# Engineering an antibody Fv against a BACON domain-containing protein

The target is a BACON domain-containing protein from Sphingobacteriaceae: MKKVTRWMALSLAVALIVSVSSCKKDKDSPNGTHKIVYKAEISGGGQISTAIFTNAQGDQTTQTDVNTTTWTSAELTIPESVQVIGFGCSGSGATASSTLKIQIYVDGNLVKENTGTGTILTASTTYSF

The starting Fv, numbered sequentially along each chain: VH: EVQLVESGGGLVQPGGSLRLSCAASGFTFSSYAMSWVRQAPGKGLEWVSVIDDDGSTYYADSVKGRFTISRHNSKNTLYLQMNSLRAEDTAVYYCARDRYFFDVWGQGTTVTVSS VL: DIVMTQSPSFLSASVGDRVTITCRASQGIDFDLAWYQQKPGKAPKLLIYAAIFLKSGVPSRFSGSGSGTEFTLTISSLQPEDFATYYCQQIYDEDKVTFGQGTKLEIK

The predicted pose of the binder on its target:
Amino acid sequence: MKKVTRWMALSLAVALIVSVSSCKKDKDSPNGTHKIVYKAEISGGGQISTAIFTNAQGDQTTQTDVNTTTWTSAELTIPESVQVIGFGCSGSGATASSTLKIQIYVDGNLVKENTGTGTILTASTTYSF
Amino acid sequence: EVQLVESGGGLVQPGGSLRLSCAASGFTFSSYAMSWVRQAPGKGLEWVSVIDDDGSTYYADSVKGRFTISRHNSKNTLYLQMNSLRAEDTAVYYCARDRYFFDVWGQGTTVTVSS
Amino acid sequence: DIVMTQSPSFLSASVGDRVTITCRASQGIDFDLAWYQQKPGKAPKLLIYAAIFLKSGVPSRFSGSGSGTEFTLTISSLQPEDFATYYCQQIYDEDKVTFGQGTKLEIK
């Protein structure tokens, strides 16, 4: 785990920008935008603690203290100018057989998936448009 | 433009002292942790020390007790006081803005410790 | 201390090649890894942060993957300006940051 002070300063700035920018534009690219949803699920017991992901501005958002077995992002509208998106989750598994599955959906389609297994659960993946 | 400029490097004898400075501009200096990273000739990167925005300091074992990191927030300046210098301290010294990772680096200042 | 081990230490490749560099941590470090590029006589430059996120202005041919103990940097199609030394770095223990030993990527 990273220290909250450094991550909070970065994450707070990014989160504020996301809210304002998304509401104002009716369109911003001749090639359009993408609708992104990130999903995570633990099987075999455990809790997700942290999700990190590319936000609507193309920057990183970190969400801590998730504390659930499943997690799903809001639907994000990401402009075509963002060429690569990333998603990662970490948490703890109840047993060595516990699994964490993460997924990236683009415009309703599953495009990336990855898993981690064990009592220490991590998984990450990226998608290039 | 975010910029870091190191100074104070030079030639010094073993056992000597030297103070490095790093002038920061283009960002709110007091809000960031700042690090020193060094690189011996032909070698890899070695983290030396960090000072957090709250003034907490941490050091690599190789320099602990000999080096002191400090900052003067109103002058936007980071310092590294190096005492009891040894030949293995010979390196280019970089200052870096520490935002969980080192997103801005200076161009470095060279310290040579030689008889 | 968390030891970061890069593989390979030296790599010879041609323009257009796909290149993969691996970094292994001696313990779990979650996503707390960065990749840096350094050209001779220059300061390092941040490429990838938090294991998988591309820093603004870095070409999309660079990508990072991994979490926990095993991480990769991939260059999908090597360009002439990509010949450099690459370092991974953990900040999971922010009180004792460590770097990998470096991977020198040279033109074949």

All structures and binding effects described here come from computational prediction, not from measurement.

1. Light-chain Phe31Gln + Ile52Arg + Tyr92Arg scores far below the starting sequence, which remains the parent. Light-chain Phe31 and Ile52 originally cover a patch of target strands that includes Ile52, Gly86, Phe87 and Gly88. Polar side chains probably suit this surface poorly, but the mutant yields no reliable pose to show how.

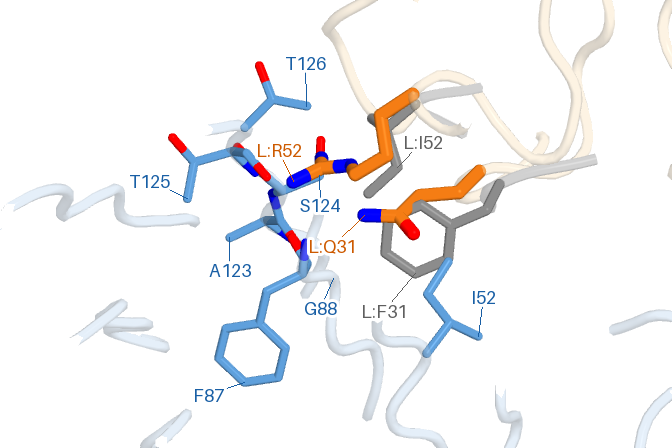
Light-chain Phe31Gln + Ile52Arg overlaid on the parent pose near target Ile52, Phe87 and Gly88, with old side chains gray, new ones orange and target residues blue. Each close-up shows one of several predicted models, with close polar atoms joined by dashes; the text follows the consensus of the predictions, so the two can differ.

2. Heavy-chain Asp53Glu + light-chain Tyr49Val leaves predicted affinity about unchanged, and the parent sequence stays. The small valine gives up most of the tyrosine's packing against target Gln60, while the glutamate only grazes target Thr5. A new contact between heavy-chain Tyr100 and target Leu10 may offset the loss.

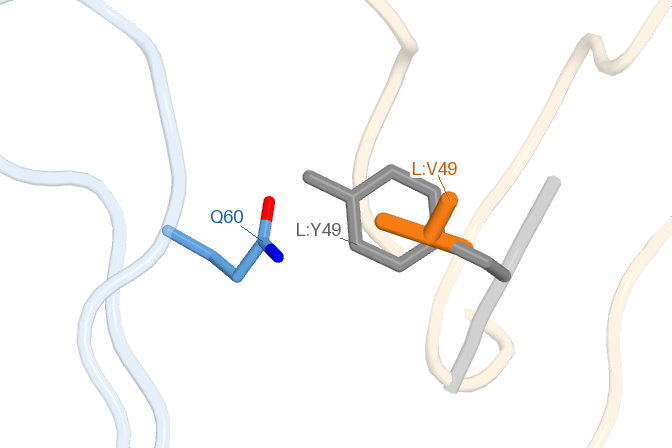
Light-chain Tyr49Val beside target Gln60.

3. Heavy-chain Asp53Glu + Asp98Glu + Tyr100Arg is computed to be favorable and becomes the parent sequence. Glu98, one methylene longer than the aspartate, reaches target Arg6 and forms a new salt bridge. Arg100 rests against target Trp7, which the tyrosine only brushed, and hydrogen-bonds to target Gln60. These two replacements are the likelier contributors, since Glu53 hardly reaches Arg6.

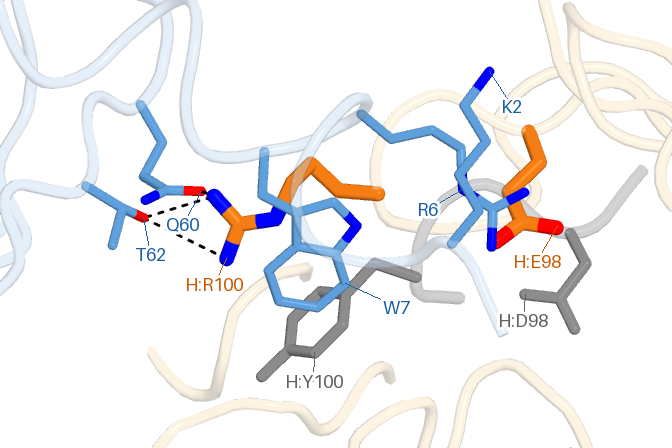
Heavy-chain Tyr100Arg + Asp98Glu with target Arg6, Trp7 and Gln60.

4. With heavy-chain Ala33Leu + light-chain Phe31Leu + Tyr92Trp + Asp95Gly, predicted affinity falls, and the mutant is set aside. Heavy-chain Leu33 meets target Arg6 as the alanine did, but light-chain Leu31 keeps only target Gly88, losing Ile52 and Cys89. Light-chain positions 92 and 95 lose their faint contacts. The pose also shifts, and heavy-chain Arg100 loses its hydrogen bond to target Gln60, so the cost may be spread across the interface.

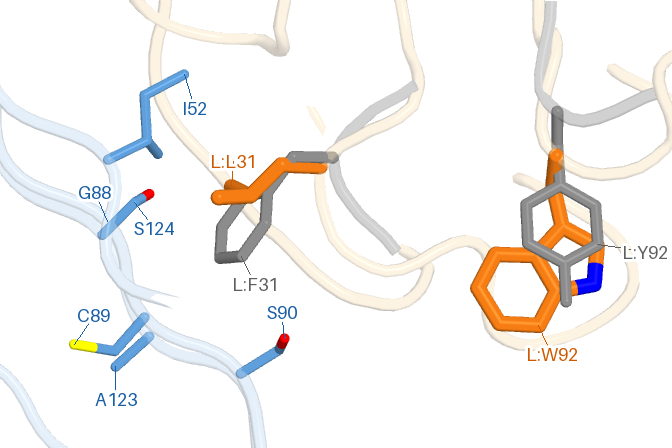
Light-chain Phe31Leu + Tyr92Trp with target Ile52, Gly88 and Cys89.

5. Light-chain Asp32Trp + Glu94Asp comes out ahead in the prediction and is carried forward. Where Asp32 touched only target Trp7, the broad indole also covers target Met8 and Ile52, plausibly burying more hydrophobic surface. The shorter acid at position 94 keeps the salt bridge to target Arg6, adds a hydrogen bond to its backbone, and moves its packing from target Lys3 and Trp7 to Thr5 and Arg6. Either replacement could supply the gain.

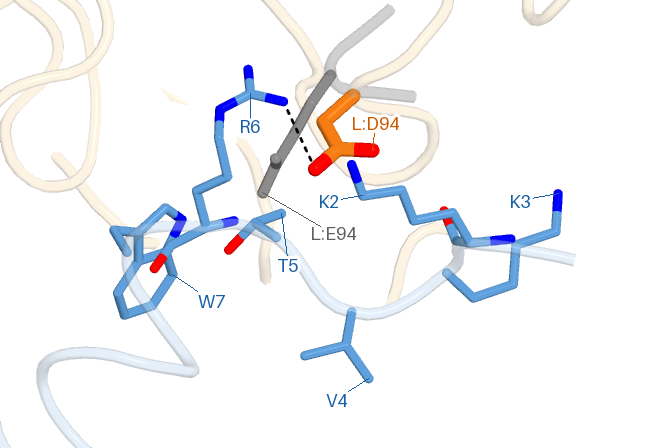
Light-chain Glu94Asp with target Lys3, Thr5, Arg6 and Trp7.

6. For light-chain Asp30Met + Tyr92Leu, the predicted effect is strongly negative. Methionine lies against target Ser90 and Thr122 but lacks the aspartate's hydrogen bond to Ser90. Position 92 makes only marginal contact before and after, so the lost bond is the more likely cause.

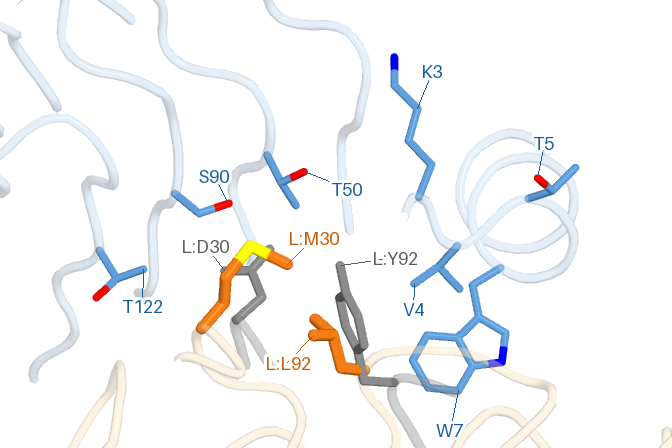
Light-chain Asp30Met + Tyr92Leu with target Trp7, Ser90 and Thr122.

7. Heavy-chain Val50Thr + light-chain Phe31Leu scores far below the parent sequence. Threonine loses the valine's contact with target Arg6. Leucine retains target Ile52 and Gly88 but not Cys89, Ser90 or Ser124, and neighboring light-chain Asp30 loses its hydrogen bond to Ser90. Any of these losses may contribute.

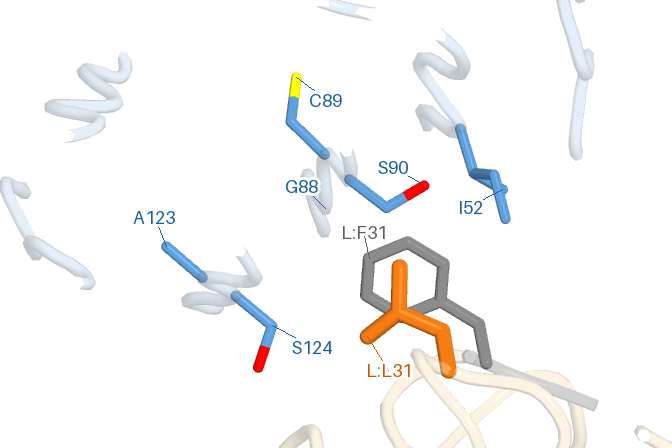
Light-chain Phe31Leu with target Ile52, Gly88, Cys89 and Ser90.

8. Heavy-chain Phe101Tyr + light-chain Ile91Asn + Tyr92Ile is computed to be roughly neutral and is not adopted. Heavy-chain position 101 leaves target Trp7, and light-chain position 91 remains marginal. The backbone of light-chain Ile92 gains a hydrogen bond to target Lys3, while light-chain Asp94 loses one to the backbone of target Arg6. These changes may cancel.

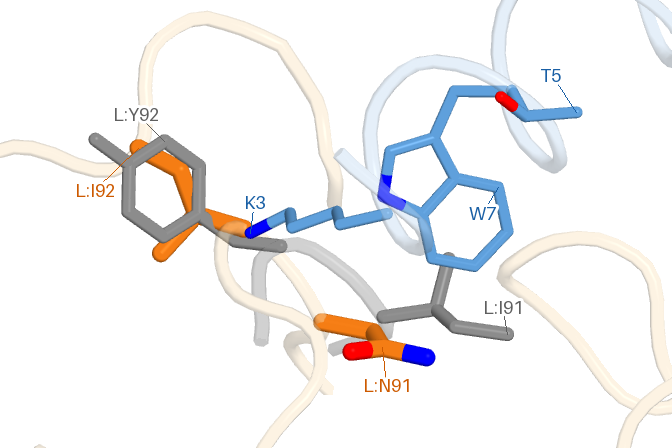
Light-chain Tyr92Ile + Ile91Asn with target Lys3, Thr5 and Trp7.

9. With heavy-chain Glu53Asp + light-chain Asp30Tyr + Trp32Tyr, predicted affinity falls steeply. Light-chain Tyr30 touches target Ser90 without the former hydrogen bond, and Tyr32, smaller than tryptophan, holds target Trp7 but releases Met8 and Ile52. Both losses probably matter more than the faint contact with target Arg6 given up at heavy-chain position 53.

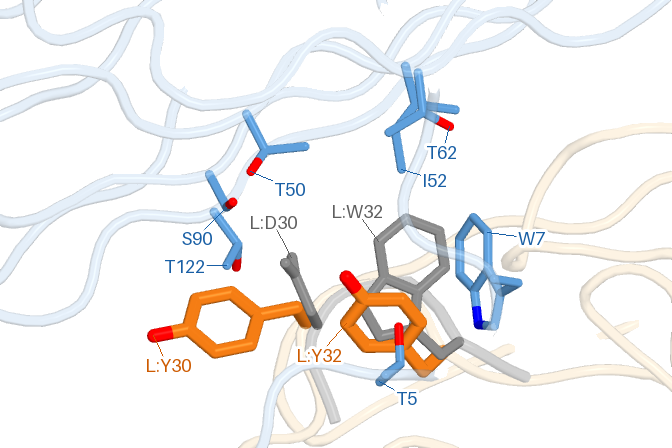
Light-chain Trp32Tyr + Asp30Tyr with target Trp7, Ile52 and Ser90.

10. Heavy-chain Arg100Ile + light-chain Phe31Ile + Trp32Leu + Ile91Asn comes out far behind in the prediction. In the parent sequence, the arginine links target Trp7 and Gln60, and the two aromatic rings span the target from Trp7 and Met8 to Ile52 and Gly88. The mutant cannot be placed with confidence, perhaps because so many supports change at once.

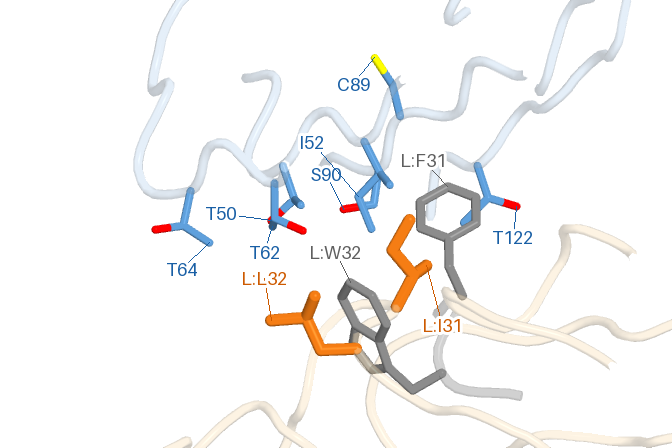
Light-chain Phe31Ile + Trp32Leu with target Thr50, Ile52, Cys89 and Ser90.

11. Heavy-chain Glu53Ser + light-chain Phe31Ile is computed to be highly unfavorable, and no dependable complex emerges. The parent's glutamate only skims target Arg6, whereas its phenylalanine lies across target Ile52, Gly88, Cys89, Ser90 and Ser124. Isoleucine branches close to the backbone and may fit this surface poorly, although its effect is not isolated.

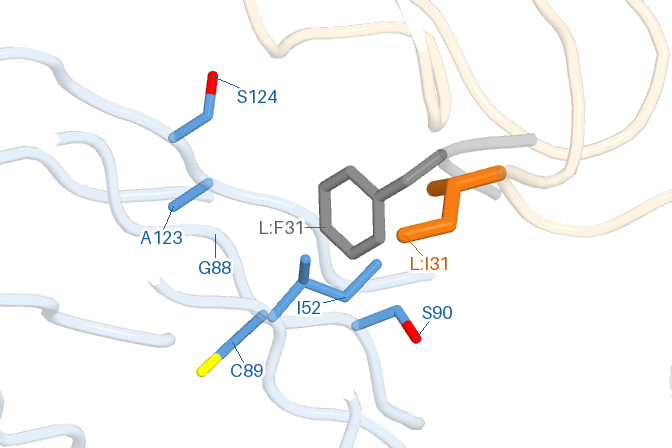
Light-chain Phe31Ile with target Ile52, Gly88, Ser90 and Ser124.

12. Heavy-chain Asp52His + light-chain Phe53His has a large negative predicted effect, and the pose is uncertain. The phenylalanine normally sits against target Ile52, Phe53, Thr54, Gln60 and Gly86, where a smaller, more polar ring may be a poor substitute. Removing the acid near target Arg6 could add to the cost.

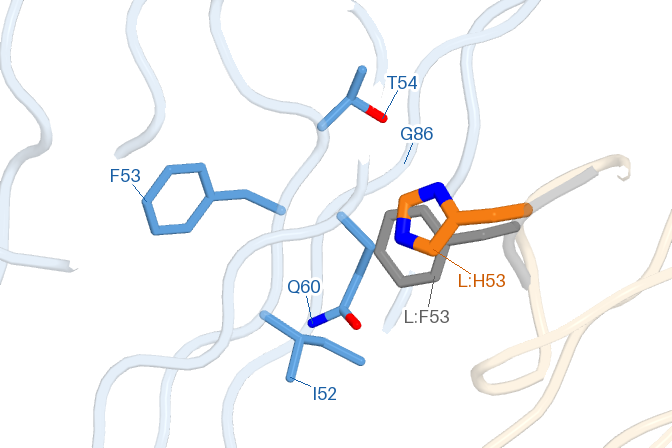
Light-chain Phe53His overlaid on the parent pose near target Ile52, Phe53, Gln60 and Gly86.

13. Heavy-chain Phe101Gly + light-chain Asp30Leu + Phe31Ile + Lys55Gln scores far below the parent sequence, with no trustworthy pose. In the parent, heavy-chain Phe101 contacts target Trp7, and light-chain Lys55 has no steady partner. Leucine cannot reproduce the aspartate's hydrogen bond to target Ser90, and isoleucine again replaces the ring over target Gly88, making these two plausible causes.

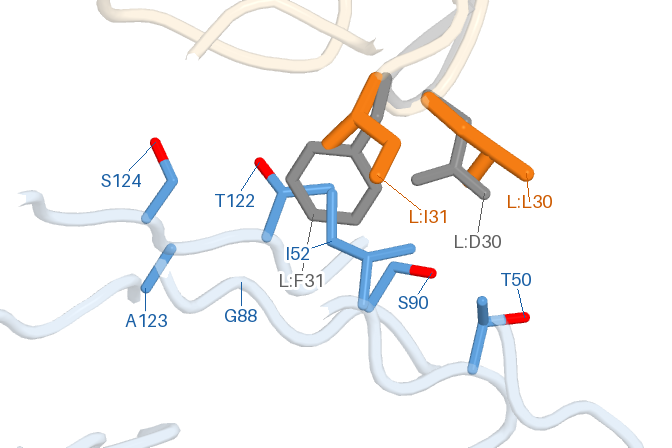
Light-chain Phe31Ile + Asp30Leu overlaid on the parent pose near target Ile52, Gly88 and Ser90.

14. With heavy-chain Arg99Lys + Phe101Gly + light-chain Phe31Leu + Ile91Gly, predicted affinity rises, and this mutant becomes the parent sequence. Light-chain Gly91 makes a backbone hydrogen bond to target Thr5, which the isoleucine only grazed. Light-chain Trp32 trades target Ile52 for Thr5, and heavy-chain Ala33 and Glu98 take over from Val50 in packing against target Arg6. Heavy-chain position 99 remains out of contact, and Gly101 nearly loses target Trp7. The glycines may let this target segment settle closer. Light-chain Leu31 covers only target Gly88 and Cys89, yet is tolerated here, so mutants 4 and 7 do not rule out leucine.

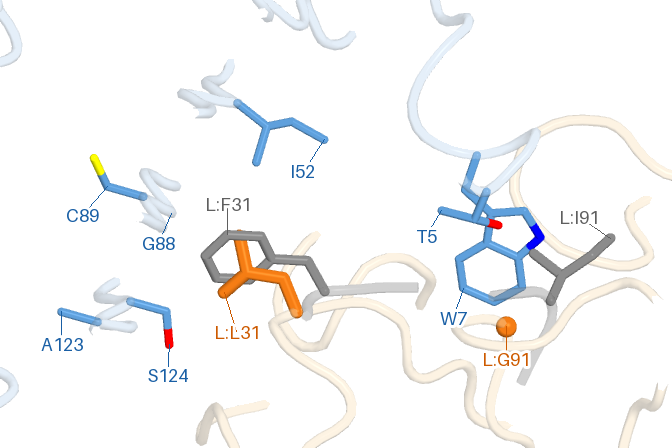
Light-chain Phe31Leu + Ile91Gly with target Thr5, Trp7, Gly88 and Cys89.

15. Light-chain Asp30Glu + Ala34Met + Ile52Val + Phe53Tyr comes out far behind in the prediction. All four parent residues touch the target: Asp30 at Ser90, Ala34 at Trp7, and the other two around Gly86. Three of the replacements are conservative, but even small changes in size may upset a close fit. Without a reliable pose, the cause stays unresolved.

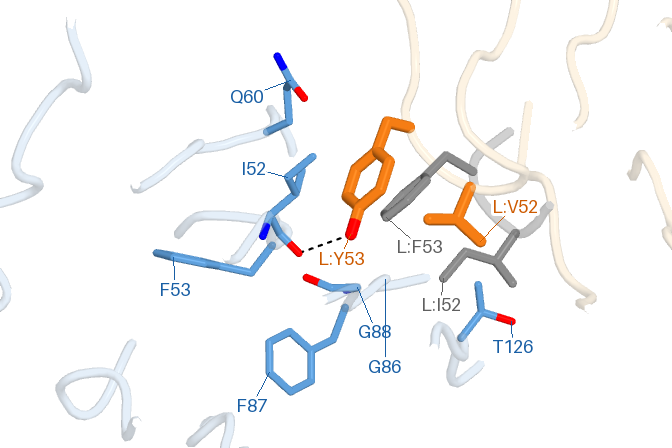
Light-chain Phe53Tyr + Ile52Val with target Ile52, Gln60, Gly86 and Phe87.

16. Light-chain Leu31Arg + Leu33Gly + Gly91Asp is computed to be strongly unfavorable, and its placement is uncertain. Charges replace both the leucine over target Gly88 and Cys89 and the glycine bonded to target Thr5, and may be costly to bury. Leu33 scarcely meets target Trp7, but removing its side chain could loosen the antibody loop.

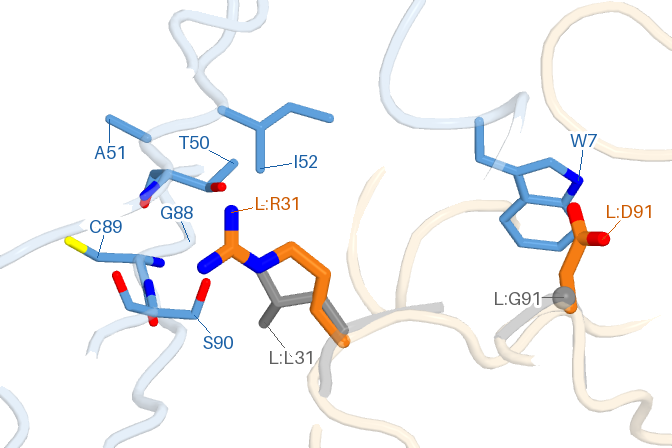
Light-chain Leu31Arg + Gly91Asp overlaid on the parent pose near target Trp7, Ile52, Gly88 and Cys89.

Mutant 14, which also carries the replacements of mutants 3 and 5, is the best design and scores far above the start in the prediction: VH: EVQLVESGGGLVQPGGSLRLSCAASGFTFSSYAMSWVRQAPGKGLEWVSVIDEDGSTYYADSVKGRFTISRHNSKNTLYLQMNSLRAEDTAVYYCAREKRGFDVWGQGTTVTVSS VL: DIVMTQSPSFLSASVGDRVTITCRASQGIDLWLAWYQQKPGKAPKLLIYAAIFLKSGVPSRFSGSGSGTEFTLTISSLQPEDFATYYCQQGYDDDKVTFGQGTKLEIK

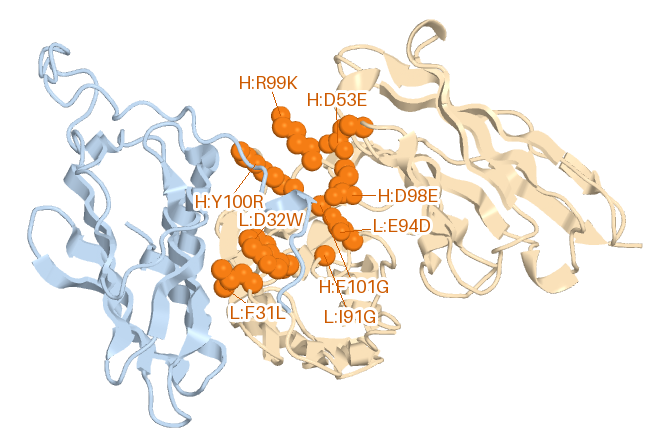
The final complex, with the target pale blue, the Fv pale orange and side chains that differ from the start as orange spheres.

The predictions favor a binder that holds two parts of this target together. The first is the segment from Lys3 to Met8. Its basic residues call for acids: heavy-chain Glu98 pairs with target Arg6, and light-chain Asp94 and Asp95 pair with both Lys3 and Arg6. A large aromatic side chain, light-chain Trp32, covers target Trp7 and Met8, while light-chain Gly91 offers its backbone to target Thr5.

The second part is the face of the target's strands. Here the predictions favor hydrophobic light-chain residues over target Gly86 to Cys89: Phe or, in a suitable background, Leu at position 31, Ile at 52 and Phe at 53. Hydrogen bonds surround this patch, from light-chain Asp30 to target Ser90, from heavy-chain Arg100 and light-chain Tyr49 to target Gln60, and from light-chain framework residues Ser60, Gly66 and Ser67 to target Gln83, Ser124 and Thr122, respectively.

The predictions disfavor replacing light-chain Asp30, shrinking Trp32, placing Ile, Gln or Arg at position 31, or altering that chain's Ile52 or Phe53. Each of these cautions rests on mutants with several replacements, so the cost of any single one remains an inference.